Designing a minibinder against a Flammeovirga addiction module antidote protein

Target, the addiction module antidote protein from Flammeovirga: MEHTEIRAYETSNYFEDVMEAYEYFQFVKNTNNPDDIIIALNNVIKYIGVAKISIETGLNRNSLYKTLSGKTKPKFHTIMNIISATEKFILELNESKKDSLKKKKSLV

Starting binder, 76 residues: MKELLKEVKKEAKSFKDRKDKDLAYVLQALISRWEKAKNDPDFEEFKKKFKKRVREMAKEGSDNPVLASFLQKALQ

The two are predicted to dock like this:
Amino acid sequence: MEHTEIRAYETSNYFEDVMEAYEYFQFVKNTNNPDDIIIALNNVIKYIGVAKISIETGLNRNSLYKTLSGKTKPKFHTIMNIISATEKFILELNESKKDSLKKKKSLV
Amino acid sequence: MKELLKEVKKEAKSFKDRKDKDLAYVLQALISRWEKAKNDPDFEEFKKKFKKRVREMAKEGSDNPVLASFLQKALQ
């Protein structure tokens, strides 16, 4: 039985790669639903890495979790900064992956 | 798959369950990648991964019959 007590659904476990997470976030952003956007941002950050976003935004991990919990009312600038850092990191990760693949091809 | 993407976008707006919303948004992302991958020489490999992923999503399942219908349509 693959469904045990640890089979609780988490969206961050479904992403296959960073670009899937990015496109998921774009679809959520286009709904213009702030609550959904905050939750989706949390899912994406859990997938790509909280530590980098913490550094880029200047918010420690606890502050990030509280801001993205859906239980607070964060300022608009705070959310926009987190979004900006997240999308920048996604692009960096995607470019790093392309560079690694390029190196492997040239060694052959 | 463009028509399925339109239907999912429309219906996902009204979903209330957080899990259903998230699965619907993941499905939209996967369909969008399908439409882009159609032009790639590796499309058959992508198609196998896509179908495997959608089957996994359907196993996690939802009591939402609209979402279940979308997942089945994506497997066709």

Every structure and binding outcome here is a computed prediction, with no measurement behind it.

1. After K9V+L23W+Q28F+A29N, how well does the binder bind compared with the reference, the best design so far (here the starting one)? Prediction: probably less well. In the reference, binder Leu23 rests against target Tyr9 and Tyr14, Gln28 against Phe27, and Ala29 against Glu23 and Tyr24, while Lys9 has no steady partner. The mutant cannot be placed reliably on the target. Enlarging three contact residues on helix 2 may crowd the interface, but no single swap can be blamed. The reference stays.

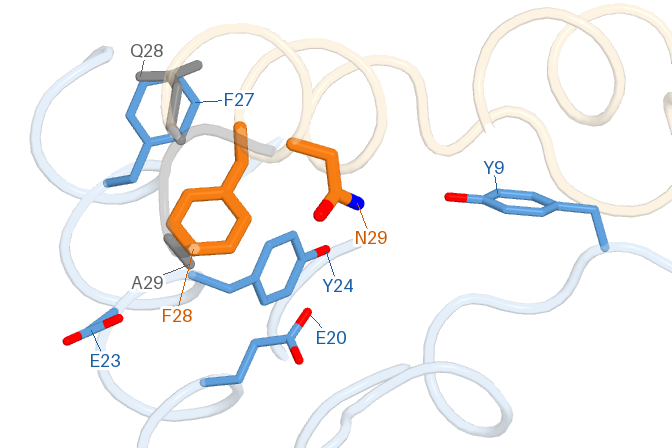
Q28F and A29N near target Tyr9, Glu20, Glu23, Tyr24 and Phe27, with old side chains gray, new ones orange and target residues blue. Each close-up shows one of several predicted models, with close polar atoms joined by dashes; only those that persist from model to model count as bonds in the text.

2. Is K19E+D22E+Q28W+K59L a gain, a loss or neutral for binding? Prediction: neutral, though in a different pose. On helix 2, binder Glu19 loses lysine's contact with target Tyr9. Asp22 lay against Tyr9 and hydrogen-bonded to Thr11, Tyr24 and Asn43, whereas Glu22 only grazes Phe27, Asn30 and Thr31. Trp28 meets Phe15, Glu20 and Tyr24 in place of Phe27, and position 59 on helix 3 remains without a steady contact. The new aromatic packing may offset the lost hydrogen bonds. None of the swaps is kept.

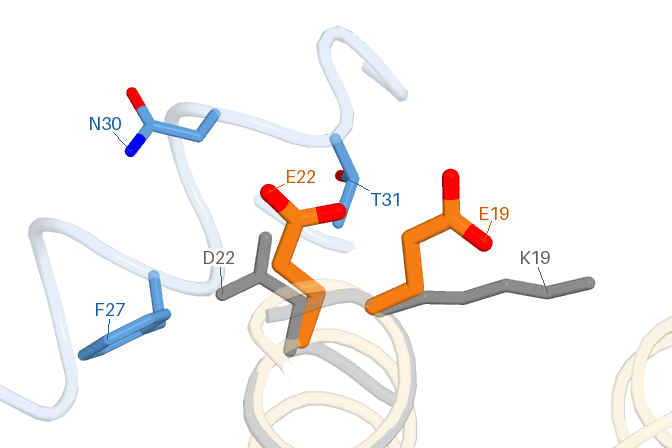
D22E and K19E, with the old binder laid onto the new pose, beside target Phe27, Asn30 and Thr31.

3. Does the K21R mutant bind more tightly than the reference? Prediction: yes, more tightly. On helix 2, both lysine and arginine lie against target Asp36 and form a salt bridge with it. Arginine's flat guanidinium group can engage both oxygens of a carboxylate, which may explain the gain, although no new contact appears and binder Asp22 stops touching target Tyr9. This mutant becomes the reference.

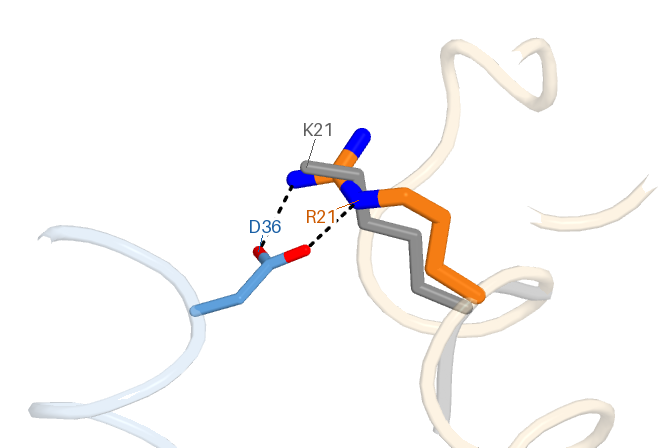
K21R beside target Asp36.

4. What is the likely effect of R21I+E60T? Prediction: likely a large loss in binding. Binder Ile21 scarcely reaches target Asp36 and cannot replace arginine's salt bridge. On helix 3, Glu60 only brushed target Arg7, Ala8, Tyr9 and Tyr14, while Thr60 hydrogen-bonds to Tyr14. Binder Arg18 picks up a salt bridge to Asp36 and Arg53 a contact with Glu16, but Ser32 loses its hydrogen bond to Glu23. Removing the charge at 21 is the likeliest cause, though the swaps are not separated. Both are dropped.

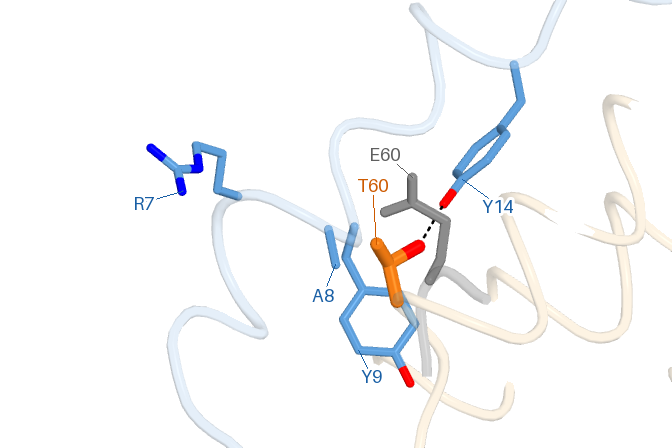
E60T near target Arg7, Ala8, Tyr9 and Tyr14.

5. How well does the binder bind after K9R+K19W+R21P+L23A? Prediction: probably far less well than before. In the reference, binder Lys9 on helix 1 touches target Phe27, Lys19 touches Tyr9, Arg21 pairs with Asp36, and Leu23 meets Tyr14. No dependable pose emerges for the mutant. Proline removes the charge at 21 and may distort helix 2, while alanine offers little packing surface at 23, but their shares of the loss are unknown. The reference is unchanged.

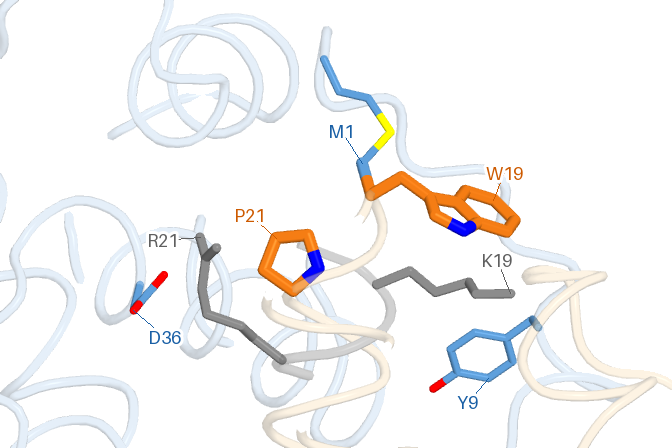
R21P and K19W with target Met1, Tyr9 and Asp36.

6. Would you label R18M a gain, a loss or neutral? Prediction: neutral. On helix 2, binder Met18 leans on target Ile39 just as Arg18 does. The contact presumably uses arginine's hydrocarbon stem, which methionine can imitate, so the charge seems dispensable here. Arg18 stays.

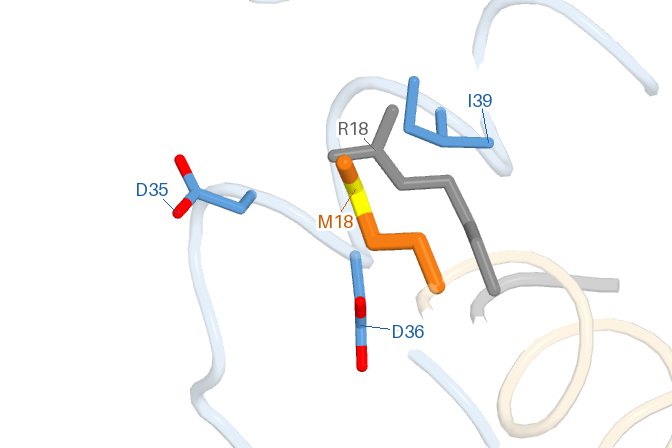
R18M near target Asp35, Asp36 and Ile39.

7. Does K19I give tighter binding than the reference? Prediction: yes, tighter. Binder Ile19 on helix 2 keeps lysine's contact with target Tyr9 and adds one with Arg7. That arginine also gains a salt bridge from binder Asp17 and a backbone hydrogen bond with Glu60. A nonpolar side chain suits a tyrosine ring, and removing a positive charge may let Arg7 approach. The swap is carried forward.

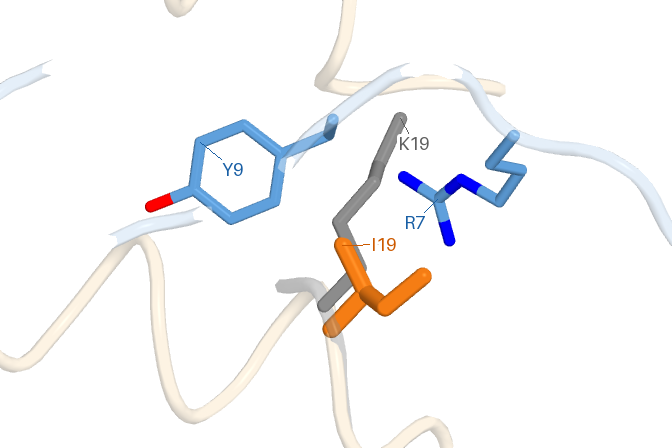
K19I beside target Arg7 and Tyr9.

8. What effect is L30K+K49R likely to have? Prediction: likely a gain in binding. Binder Leu30 on helix 2 hardly reached target Glu20. Lys30 forms salt bridges with Glu16 and Glu20, lies against Tyr14 and hydrogen-bonds to its backbone. On helix 3, Arg49 turns lysine's simple contact with Glu16 into a salt bridge. Binder Arg53 also pairs with Glu16 and Glu60 hydrogen-bonds to Tyr14, while Asp17, Ile19 and Asp20 lose contacts with target Arg7. Better charge matching at this acidic patch plausibly outweighs those losses. Both swaps enter the reference.

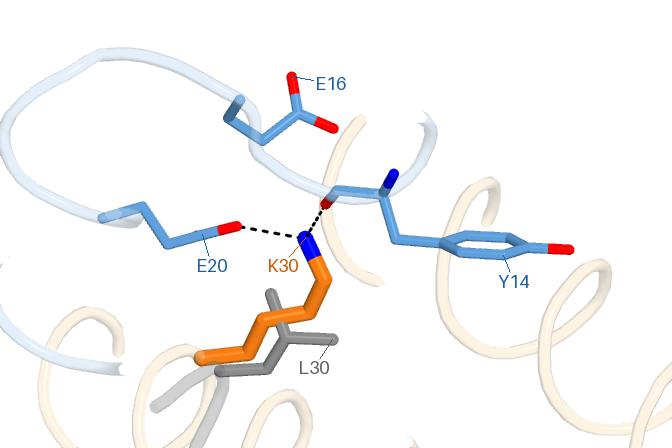
L30K among target Tyr14, Glu16 and Glu20.

9. After Y25F+D63K, how well does this binder bind? Prediction: probably about as well as before. Binder Tyr25 on helix 2 sits against target Tyr24, Val28 and Thr31 and hydrogen-bonds to Asp36. Phe25 gives up Asp36 but keeps the others and adds Phe27, suggesting that the ring matters more than the hydroxyl. Loop position 63 has no steady partner either way. Binder Asp22 and Glu60 lose hydrogen bonds to Tyr24 and Tyr14, and Arg53 its packing against Glu16, at no evident net cost. Neither swap is kept.

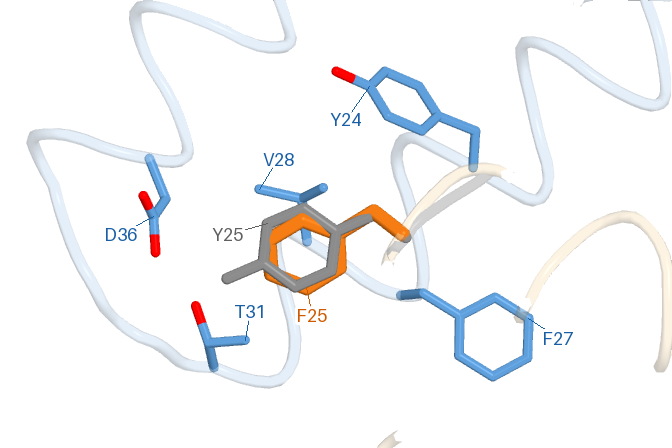
Y25F with target Tyr24, Phe27, Val28, Thr31 and Asp36.

10. Is E7A+L23I+R53A+M57L a gain, a loss or neutral? Prediction: a gain. Binder position 7 on helix 1 makes no steady contact before or after. Ile23 keeps leucine's contact with target Tyr9, and Leu57 keeps methionine's with Tyr14. On helix 3, Ala53 gives up arginine's salt bridge to Glu16 and only skims Tyr14. Binder Lys30 also loses its Glu16 bridge, while Ile19 regains Arg7. These contacts do not explain the improvement, and no one swap can take the credit. All four are carried forward.

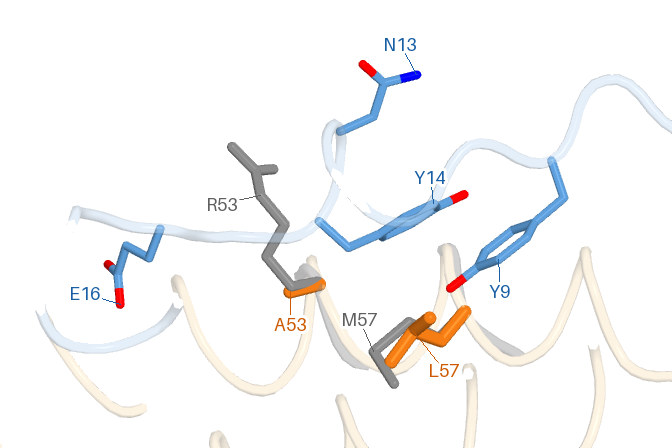
R53A and M57L near target Tyr9, Asn13, Tyr14 and Glu16.

11. Does the P41K mutant bind more tightly than the reference? Prediction: no, about as tightly. Position 41 lies in a binder loop, where neither proline nor lysine steadily meets the target, so the added charge has no partner there. Binder Leu57 gains a contact with target Tyr9 without an appreciable benefit. Pro41 stays.

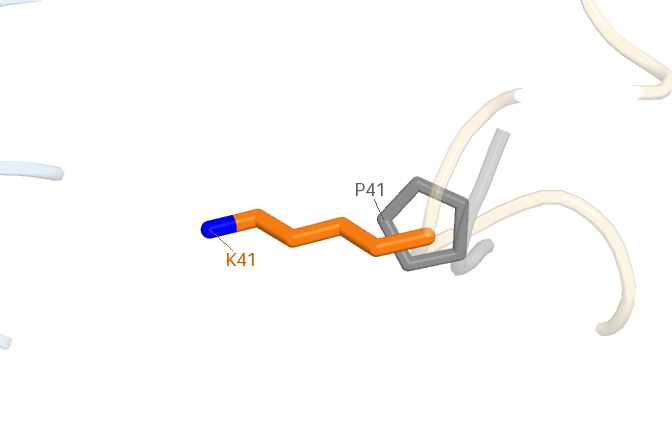
P41K, with no target residue close enough to be drawn.

12. What is the likely effect of K30N? Prediction: likely a loss in binding. Binder Lys30 forms a salt bridge with target Glu20 and a hydrogen bond to the Tyr14 backbone. The shorter, uncharged Asn30 manages only a hydrogen bond to Glu20, and binder Arg33 loses its packing against Glu23. This lone swap suggests that the site needs reach and positive charge, beyond mere polarity. Lys30 is retained.

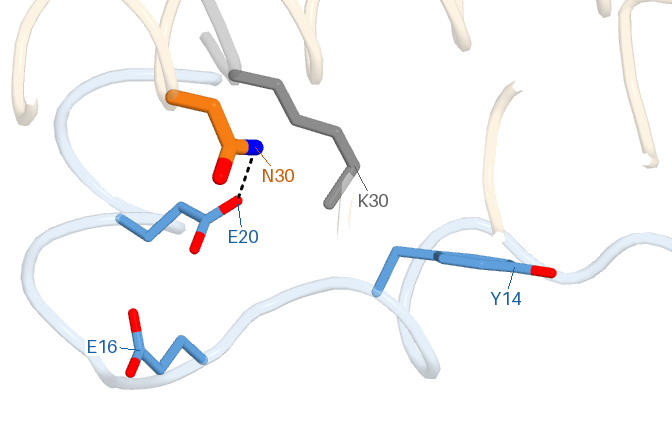
K30N near target Tyr14, Glu16 and Glu20.

13. How well does the binder bind after L57I? Prediction: probably about as well as before. Both side chains rest against target Tyr14 from binder helix 3. They share the same size and nonpolar character, and the position of the branch appears to matter little. The reference keeps Leu57.

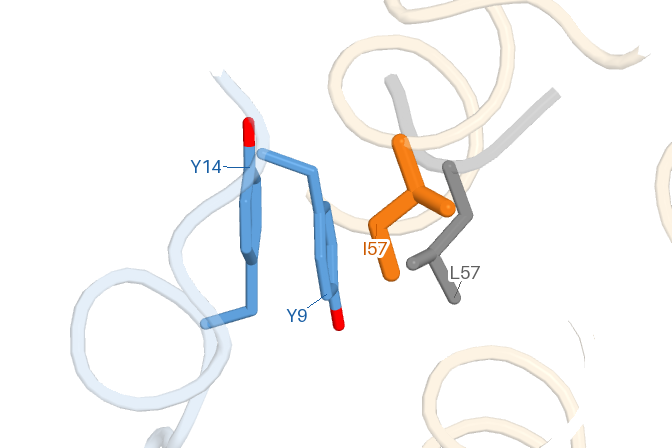
L57I beside target Tyr9 and Tyr14.

14. Does L27F count as a gain, a loss or neutral? Prediction: neutral. Although binder position 27 is on helix 2, neither leucine nor phenylalanine holds a contact with the target, so the ring apparently adds no binding surface. Binder Lys30 gains some packing against target Tyr14, to little effect. The swap is not kept.

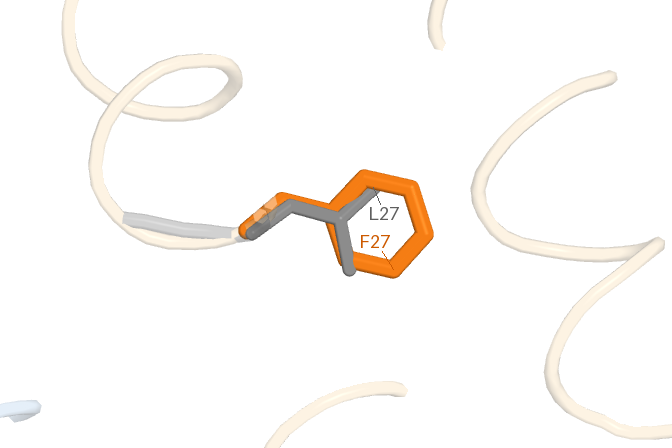
L27F, with no target residue near enough to be shown.

15. Does the L57Y mutant bind more tightly than the reference? Prediction: no, less tightly. Binder Tyr57 keeps leucine's contact with target Tyr14, and both touches and hydrogen-bonds to Tyr9. However, binder Arg49, on the same helix, loses its packing and salt bridge with Glu16. The bulky ring may shift helix 3 in a way that leucine and isoleucine do not, so a local gain can cost a contact farther off. Leu57 stays.

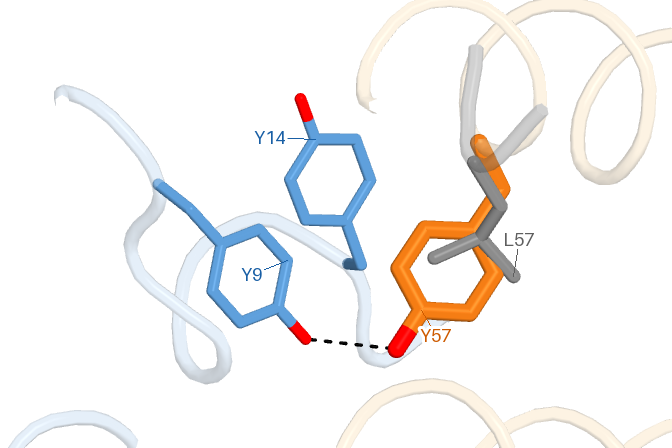
L57Y with target Tyr9 and Tyr14.

16. What is R21P+Y25E likely to do? Prediction: likely a large loss in binding. In the reference, binder Arg21 and Tyr25 both engage target Asp36, and the tyrosine also covers Tyr24, Val28 and Thr31. The mutant has no convincing placement on the target. Proline may disrupt helix 2 as well as erase the salt bridge, while glutamate would put a negative charge beside Asp36 and a largely nonpolar patch. Either could be responsible, and both are dropped.

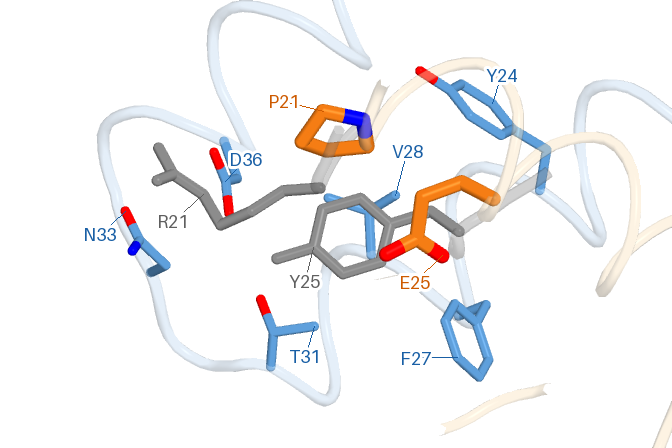
Y25E and R21P with target Tyr24, Phe27, Val28, Thr31, Asn33 and Asp36.

17. After R18N+A53K, how well does this binder bind? Prediction: probably about as well as before. Binder Asn18 retains only a glancing contact with target Ile39, where arginine packed. Lys53 hydrogen-bonds to the backbone of target Asn13, whereas alanine just grazed Tyr14. Binder Asp22 trades its hydrogen bond to Asn43 for one to Tyr9, Lys30 gains packing against Tyr14, and Arg33 loses its salt bridge to Glu20. The gains and losses seem to cancel, and the reference stands.

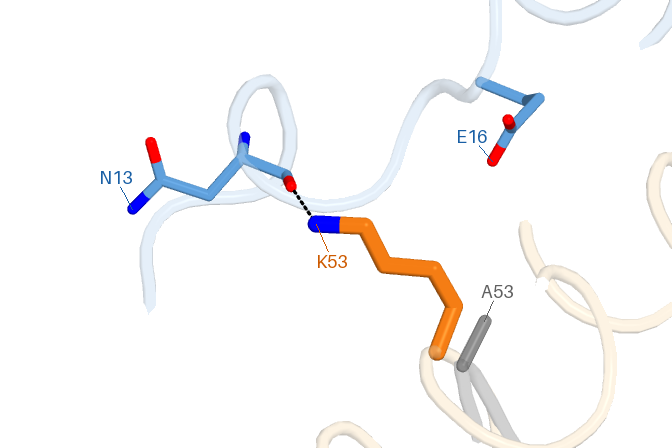
A53K near target Asn13 and Glu16.

The best design overall is mutant 10, which differs from the start by E7A+K19I+K21R+L23I+L30K+K49R+R53A+M57L. It is predicted to bind far better than the starting binder, and its interface is modelled with confidence.

Final sequence: MKELLKAVKKEAKSFKDRIDRDIAYVLQAKISRWEKAKNDPDFEEFKKRFKKAVRELAKEGSDNPVLASFLQKALQ

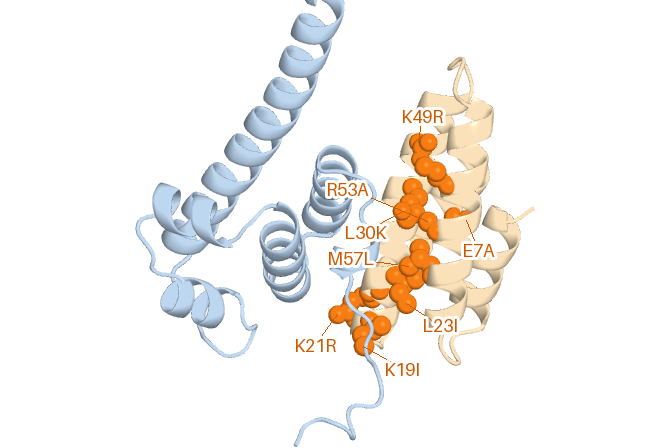
The whole final complex, with the target pale blue, the binder pale orange and side chains that differ from the start as orange spheres.

For this target, the predictions favor a binder whose helix 2 carries most of the interface, with positive side chains facing the target's acids. Arginine is preferred to lysine at binder position 21, opposite Asp36, and lysine to asparagine at 30, opposite Glu20. In the final model, binder Arg33 also pairs with Glu16, Asp17 and Glu20, Lys36 with Glu23, and Arg49 with Glu16. Binder Asp22 supplies hydrogen bonds to target Thr11, Tyr24 and Asn43.

Around the target's tyrosines, the predictions favor nonpolar packing: isoleucine at binder position 19 against Tyr9, an aliphatic residue at 23 beside it, leucine or isoleucine at 57 against Tyr14, and an aromatic ring at 25 against Tyr24, Val28 and Thr31. Binder position 18 tolerates losing its charge, and the swaps tried at 27 and 41 make little difference.

The predictions argue against asparagine at 30 and tyrosine at 57. On the evidence of combined swaps only, they also disfavor isoleucine or proline at 21, glutamate at 25, and enlarging positions 23, 28 and 29 together.